# Minibinder mutations against a DUF86 domain-containing protein from Methanosarcinales

Target sequence: MRNDITYVRHILDCIDNIQNFVNGRTYSDFQSDLMLQSAVLHQFMILGEAAGQISKKFRDEHPSIRWKLMIGMRNKPIHHYFGVDLDEVWKTVHDDLPELELLFEKEGLK

Starting binder: NEEKEAEIARRRQILEVYGKSLIEFARDIIEDYEEALKKDDDDNKEKFDKIWRRIKMLIQEIIQFLMLLQILKKMMKKQ

Co-folded model of the target and the binder:
Amino acid sequence: MRNDITYVRHILDCIDNIQNFVNGRTYSDFQSDLMLQSAVLHQFMILGEAAGQISKKFRDEHPSIRWKLMIGMRNKPIHHYFGVDLDEVWKTVHDDLPELELLFEKEGLK
Amino acid sequence: NEEKEAEIARRRQILEVYGKSLIEFARDIIEDYEEALKKDDDDNKEKFDKIWRRIKMLIQEIIQFLMLLQILKKMMKKQ
Repeated sequence: MRNDITYVRHILDCIDNIQNFVNGRTYSDFQSDLMLQSAVLHQFMILGEAAGQISKKFRDEHPSIRWKLMIGMRNKPIHHYFGVDLDEVWKTVHDDLPELELLFEKEGLK
Repeated sequence: NEEKEAEIARRRQILEVYGKSLIEFARDIIEDYEEALKKDDDDNKEKFDKIWRRIKMLIQEIIQFLMLLQILKKMMKKQ
């Protein structure tokens, strides 16, 4: 519990940062912008690590929140020599992040 | 030129957030390390192994950040 709320705040900050980074940008913009790609992936790494630091007790108290999904986000930049799947990253940004934000809000954690 | 200057400003703002996130990540590692030093429990080795992994991640992200700063710096010099 001690650090759980701090890490929840970090998750929410990462979601806000990613949404601000991509605001007004198309997928074509994202594909051609190394800095934007790197910044978004950095926030995913921070978000996933924060979710991984949250205690089991806290996660069990909020089962509607998709903890495993978030923990998996730290692994999205993982590649061997093929690079990052930008289409999957873009879908996560636009499909999953708004849902996660709503789930935190419903749990009174936003 | 106004469009290029707006793009440079936007990129600078993104890097500022990136840098603030790096600092916050480092603070979390330090605080968790100090917390782990205060407790003498059976999972201390796992805690310190996780802290060490996070330090390695931080260094990799700092290297990436410095590379992006060089790119922005070159973009600003092409005026």

All structures and outcomes here are computed predictions, not laboratory measurements.

## Trial 1: R10K/L22R

R10K/L22R is predicted to weaken binding greatly, so the starting design remains the template. Binder R10 lies against the like-charged target R25, and binder L22 against target H42. The variant has no reliable pose, but placing a charge at the formerly hydrophobic position 22 may be costly.

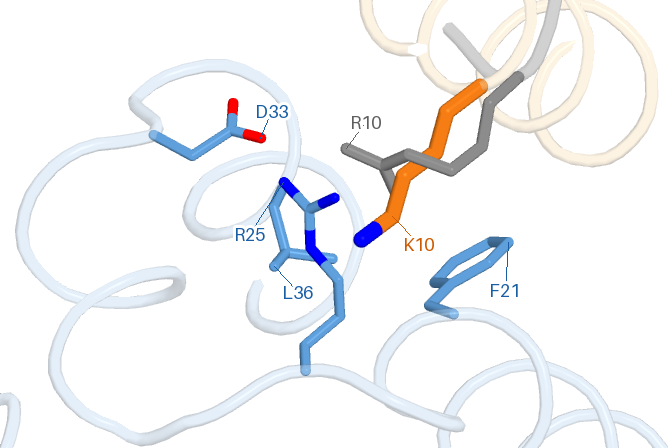
R10K overlaid on the template's pose near target F21, R25 and D33, with the old side chain gray, the new one orange and target residues blue. These views use one predicted model apiece and draw its polar contacts as dashes; the description keeps to bonds found in a majority of the models.

## Trial 2: E24V/Q60N

E24V/Q60N gives a predicted gain and becomes the template. Binder V24 rests against target H10 as the glutamate did, while position 60 makes no consistent contact before or after. An uncharged side chain may suit the histidine ring, though the unchanged contacts do not establish this.

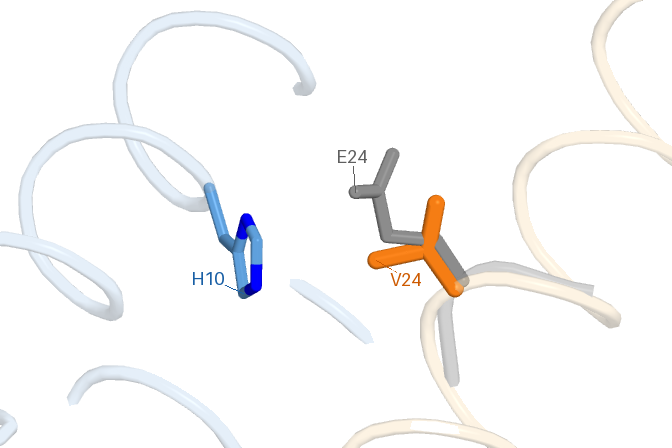
E24V beside target H10.

## Trial 3: Y18H/S21K

Y18H/S21K is predicted to destabilize the complex severely. In the template, binder Y18 covers target A39 and H42, and binder S21 hydrogen-bonds to target Q43. The variant cannot be placed reliably; a smaller ring and a long, charged lysine may fit this central patch poorly.

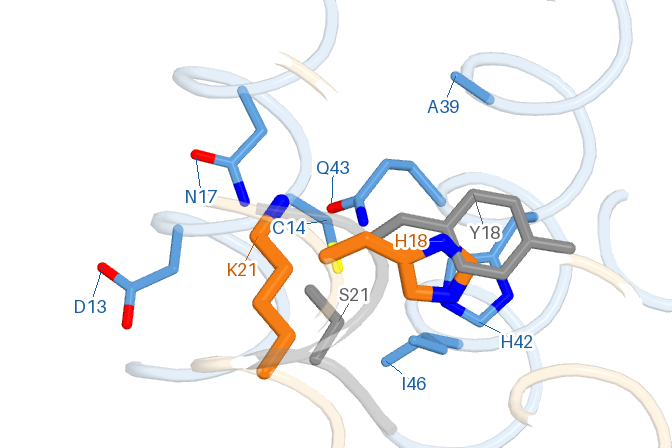
Y18H/S21K overlaid on the template's pose near target A39, H42 and Q43.

## Trial 4: R10N/L22I/V24L/L68R

R10N/L22I/V24L/L68R brings a large predicted loss. Binder N10 only grazes target R25, I22 still meets target H42, and L24 loses target H10. Binder R68 keeps the leucine's contacts with target M35 and S38, adding L34 and a hydrogen bond to S38. However, binder Q64 and R54 lose bonds to target S38 and Q53, respectively, so the losses apparently outweigh the additions.

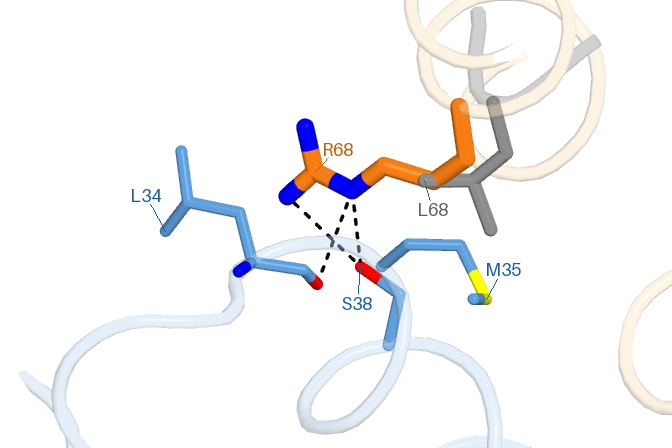
L68R beside target L34, M35 and S38.

## Trial 5: R10A/R11T/K47E/M57E

R10A/R11T/K47E/M57E is predicted to weaken binding sharply, and no dependable pose emerges. Threonine cannot reproduce binder R11's salt bridge to target D33. Binder M57 lies against target M45 and E49, where a glutamate could be repelled by the neighboring acid.

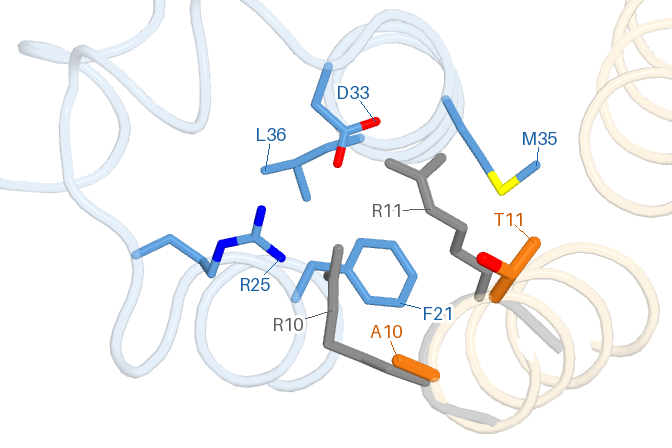
R10A/R11T overlaid on the template's pose near target R25, D33 and M35.

## Trial 6: R11Y/S21P/F25W/I71M

R11Y/S21P/F25W/I71M produces a large predicted loss, with an uncertain pose. In the template, binder R11 and I71 touch target M35, and binder F25 sits on target M45 and E49. Proline at binder position 21 removes the hydroxyl that bonds to target Q43 and could distort the first helix.

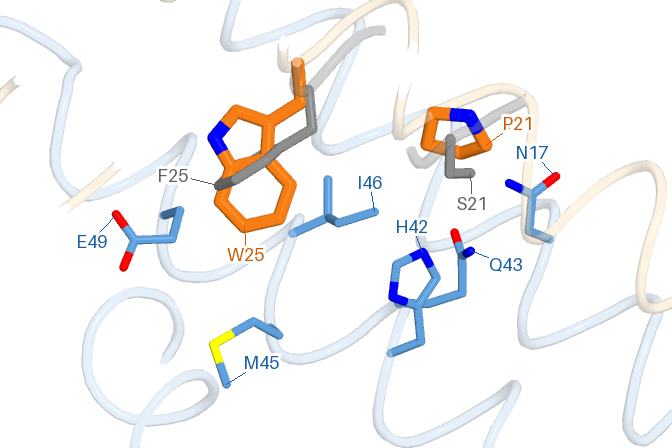
S21P/F25W near target Q43, M45 and E49.

## Trial 7: S21N/K47V/R54M/Q64H

With S21N/K47V/R54M/Q64H, the complex is predicted to be strongly destabilized. Three hydrogen-bonding binder residues change: S21 (to target Q43), R54 (to target Y7 and Q53) and Q64 (to target S38). Disturbing them together may explain the result, but the new pose is too uncertain to tell.

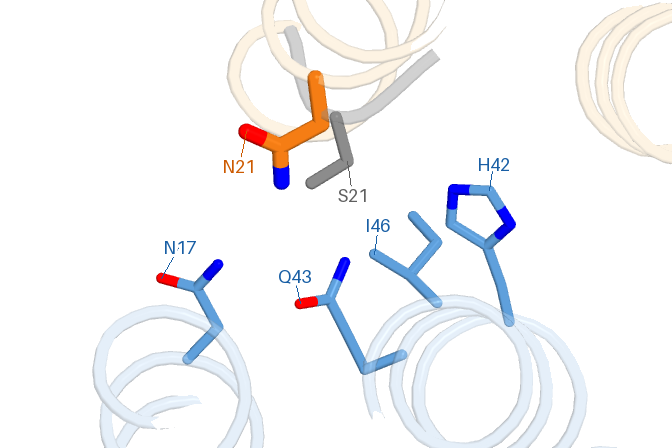
S21N overlaid on the template's pose near target H42, Q43 and I46.

## Trial 8: E7Y/L22M/V24M/R53K

E7Y/L22M/V24M/R53K is predicted to weaken binding greatly and yields no trustworthy pose. Flexible methionines replace the branched binder residues facing target H42 and H10, and lysine replaces the arginine paired with target E49. These similar side chains may fit less snugly, while E7Y removes a charge near target D33.

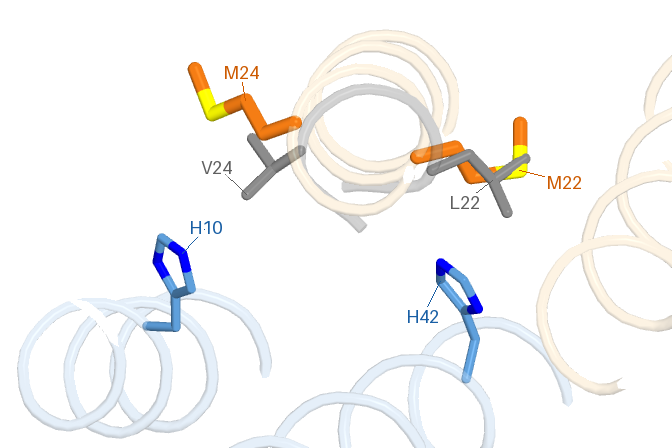
L22M/V24M overlaid on the template's pose near target H10 and H42.

## Trial 9: A6K/R10Y/E31D/K50D

A6K/R10Y/E31D/K50D is predicted to strengthen binding and becomes the template. Binder Y10 removes a positive charge beside target R25, lies against that arginine and hydrogen-bonds to the backbone of target F21. Binder D50 gains a hydrogen bond to target Q53, whereas positions 6 and 31 still make no lasting contact. R10Y and K50D are the likeliest contributors, though neither is tested alone.

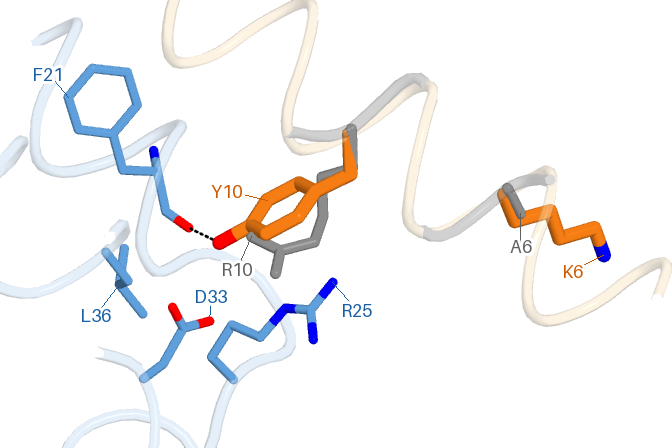
A6K/R10Y with target F21, R25, D33 and L36.

## Trial 10: S21G/F25E

S21G/F25E gives a large predicted loss. Binder G21 loses the bond to target Q43. Binder E25 trades the phenyl ring's contacts with target M45 and E49 for contact with I46 and a hydrogen bond to H42. Binder R54 also disengages from target Y7 and Q53, suggesting that the paired changes loosen a wider area.

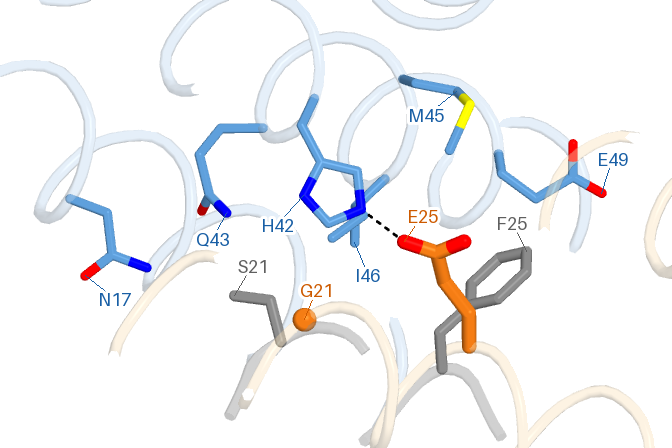
S21G/F25E among target H42, Q43, M45, I46 and E49.

## Trial 11: Y10W/L15I/R54Y/L68Y

Y10W/L15I/R54Y/L68Y is predicted to destabilize the complex substantially. Binder W10 touches target R25 and L36 but loses the backbone bond, while I15 keeps target M35. Binder Y54 exchanges bonds to target Y7 and Q53 for contact with E49, and binder Y68 leaves target M35 and S38. The new rings may shift the fit, since binder L22 also loses target H42.

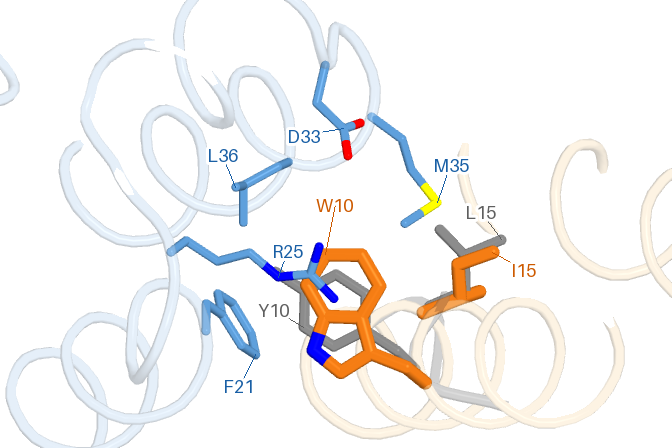
Y10W/L15I near target F21, R25, M35 and L36.

## Trial 12: F25E/D28M

F25E/D28M leaves predicted binding about the same, and the template is retained. Binder E25 again meets target H42 and I46. Binder M28 gives up the aspartate's hydrogen bond to target H10 but lies across Y7, H10 and A50. This broader packing may offset the missing phenyl ring and the hydrogen bonds lost by binder D50 and R54.

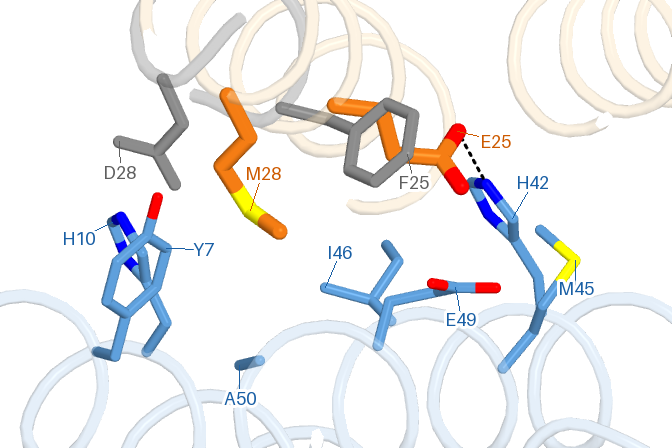
F25E/D28M among target Y7, H10, H42, I46 and A50.

## Trial 13: Y18F/S21G/D28M/D32S

Y18F/S21G/D28M/D32S is predicted to be roughly neutral and is not kept. Binder F18 still covers target A39 and H42, and G21 again loses target Q43. Binder M28 spreads over target Y7, I46, E49 and A50, while binder position 32 switches its hydrogen bond from target Y7 to Q53. Thus S21G and F25E are each tolerated in some setting: either M28 compensates, or they are harmful mainly together.

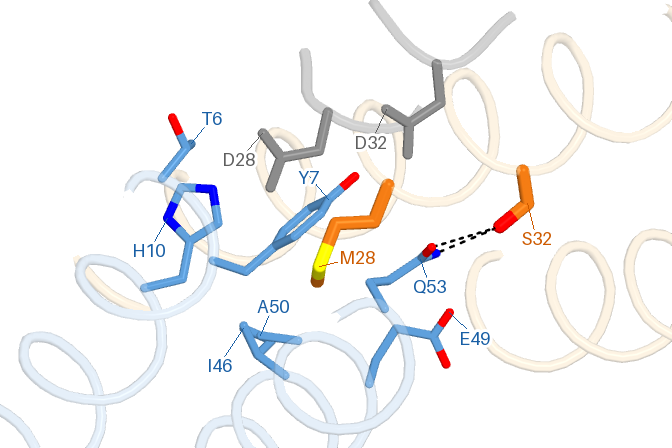
D28M/D32S near target Y7, I46, E49, A50 and Q53.

## Trial 14: Y10T/R11Y

Y10T/R11Y makes little predicted difference, so the template stands. Binder T10 only brushes target R25, and binder E7 loses its salt bridge to that arginine. Binder Y11 replaces the salt bridge to target D33 with a hydrogen bond and packing, while keeping M35. This may compensate, and it suggests that R11Y alone does not explain trial 6.

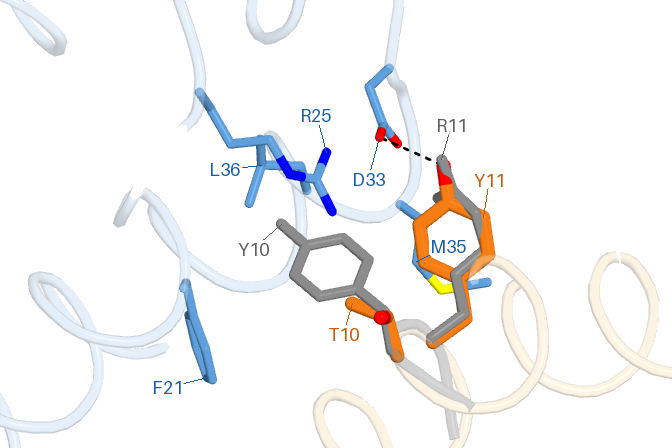
Y10T/R11Y near target R25, D33 and M35.

## Trial 15: E7R/I14V/L15M/R53F

E7R/I14V/L15M/R53F results in a large predicted loss. Binder V14 and M15 keep their contacts with target F21 and M35, but binder R7 and F53 lose the salt bridges to target R25 and E49. Each bridge also disappears in a neutral trial, so their joint loss may matter more. Binder M57, L68 and I71 shed contacts as well.

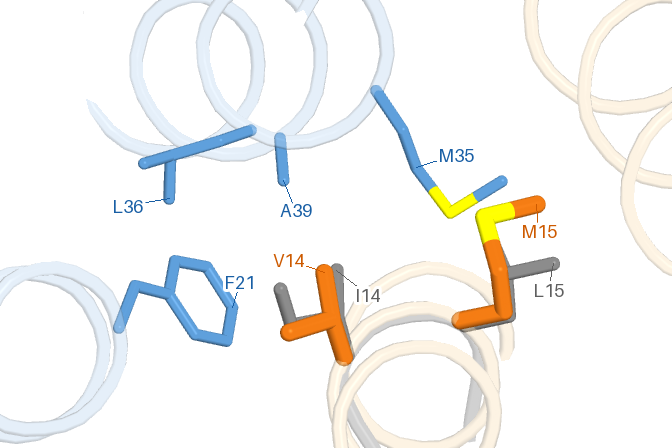
I14V/L15M beside target F21 and M35.

## Trial 16: D40P/E61H

With D40P/E61H, predicted binding is essentially unchanged, and the template stays. Binder position 40 lies in a loop, without steady target contact either way. Binder H61 preserves the glutamate's hydrogen bond to target H42 and its packing on H42 and M45, which probably explains the tolerance. An added contact with target I78 brings no clear benefit.

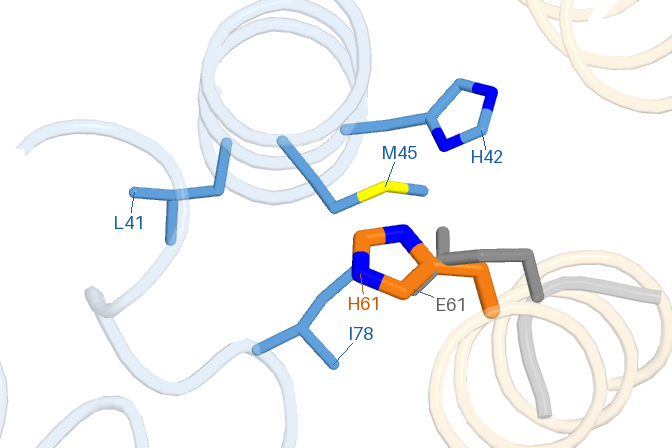
E61H among target H42, M45 and I78.

## What the predictions favor

The best design comes from trial 9, carries A6K/R10Y/E24V/E31D/K50D/Q60N, and is predicted to bind more strongly than the starting design.

Final binder: NEEKEKEIAYRRQILEVYGKSLIVFARDIIDDYEEALKKDDDDNKEKFDDIWRRIKMLINEIIQFLMLLQILKKMMKKQ

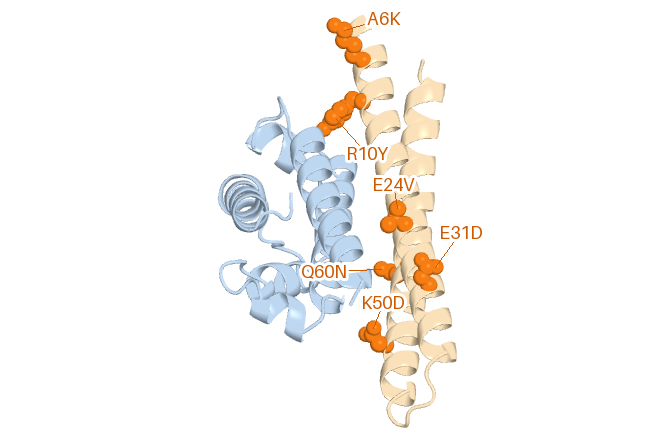
The final complex, with the target pale blue, the binder pale orange and side chains that differ from the start as orange spheres.

The predictions favor a largely hydrophobic helical face. Binder I14 and V17 cover target F21; L15, L68 and I71 cover target M35; an aromatic ring at 18 and L22 meet target H42; F25 and M57 cover target M45; and V24 meets target H10.

Polar partners complete the modelled interface. Binder E7, R11 and R53 pair with target R25, D33 and E49, respectively. Binder Y10 bonds to the target F21 backbone, S21 to target Q43, E61 to target H42 and Q64 to target S38. Binder D28, D32, D50 and R54 bond around target Y7, H10 and Q53. In the combinations tried, the binder tolerates T10 with Y11, F18, M28, S32 and H61.

The predictions argue against positive binder residues facing target R25, anything larger than serine at binder position 21, and removing several polar contacts at once. Every variant replacing binder L15, L22, R53, R54 or L68 shows a large predicted loss, although each includes other mutations that could share responsibility.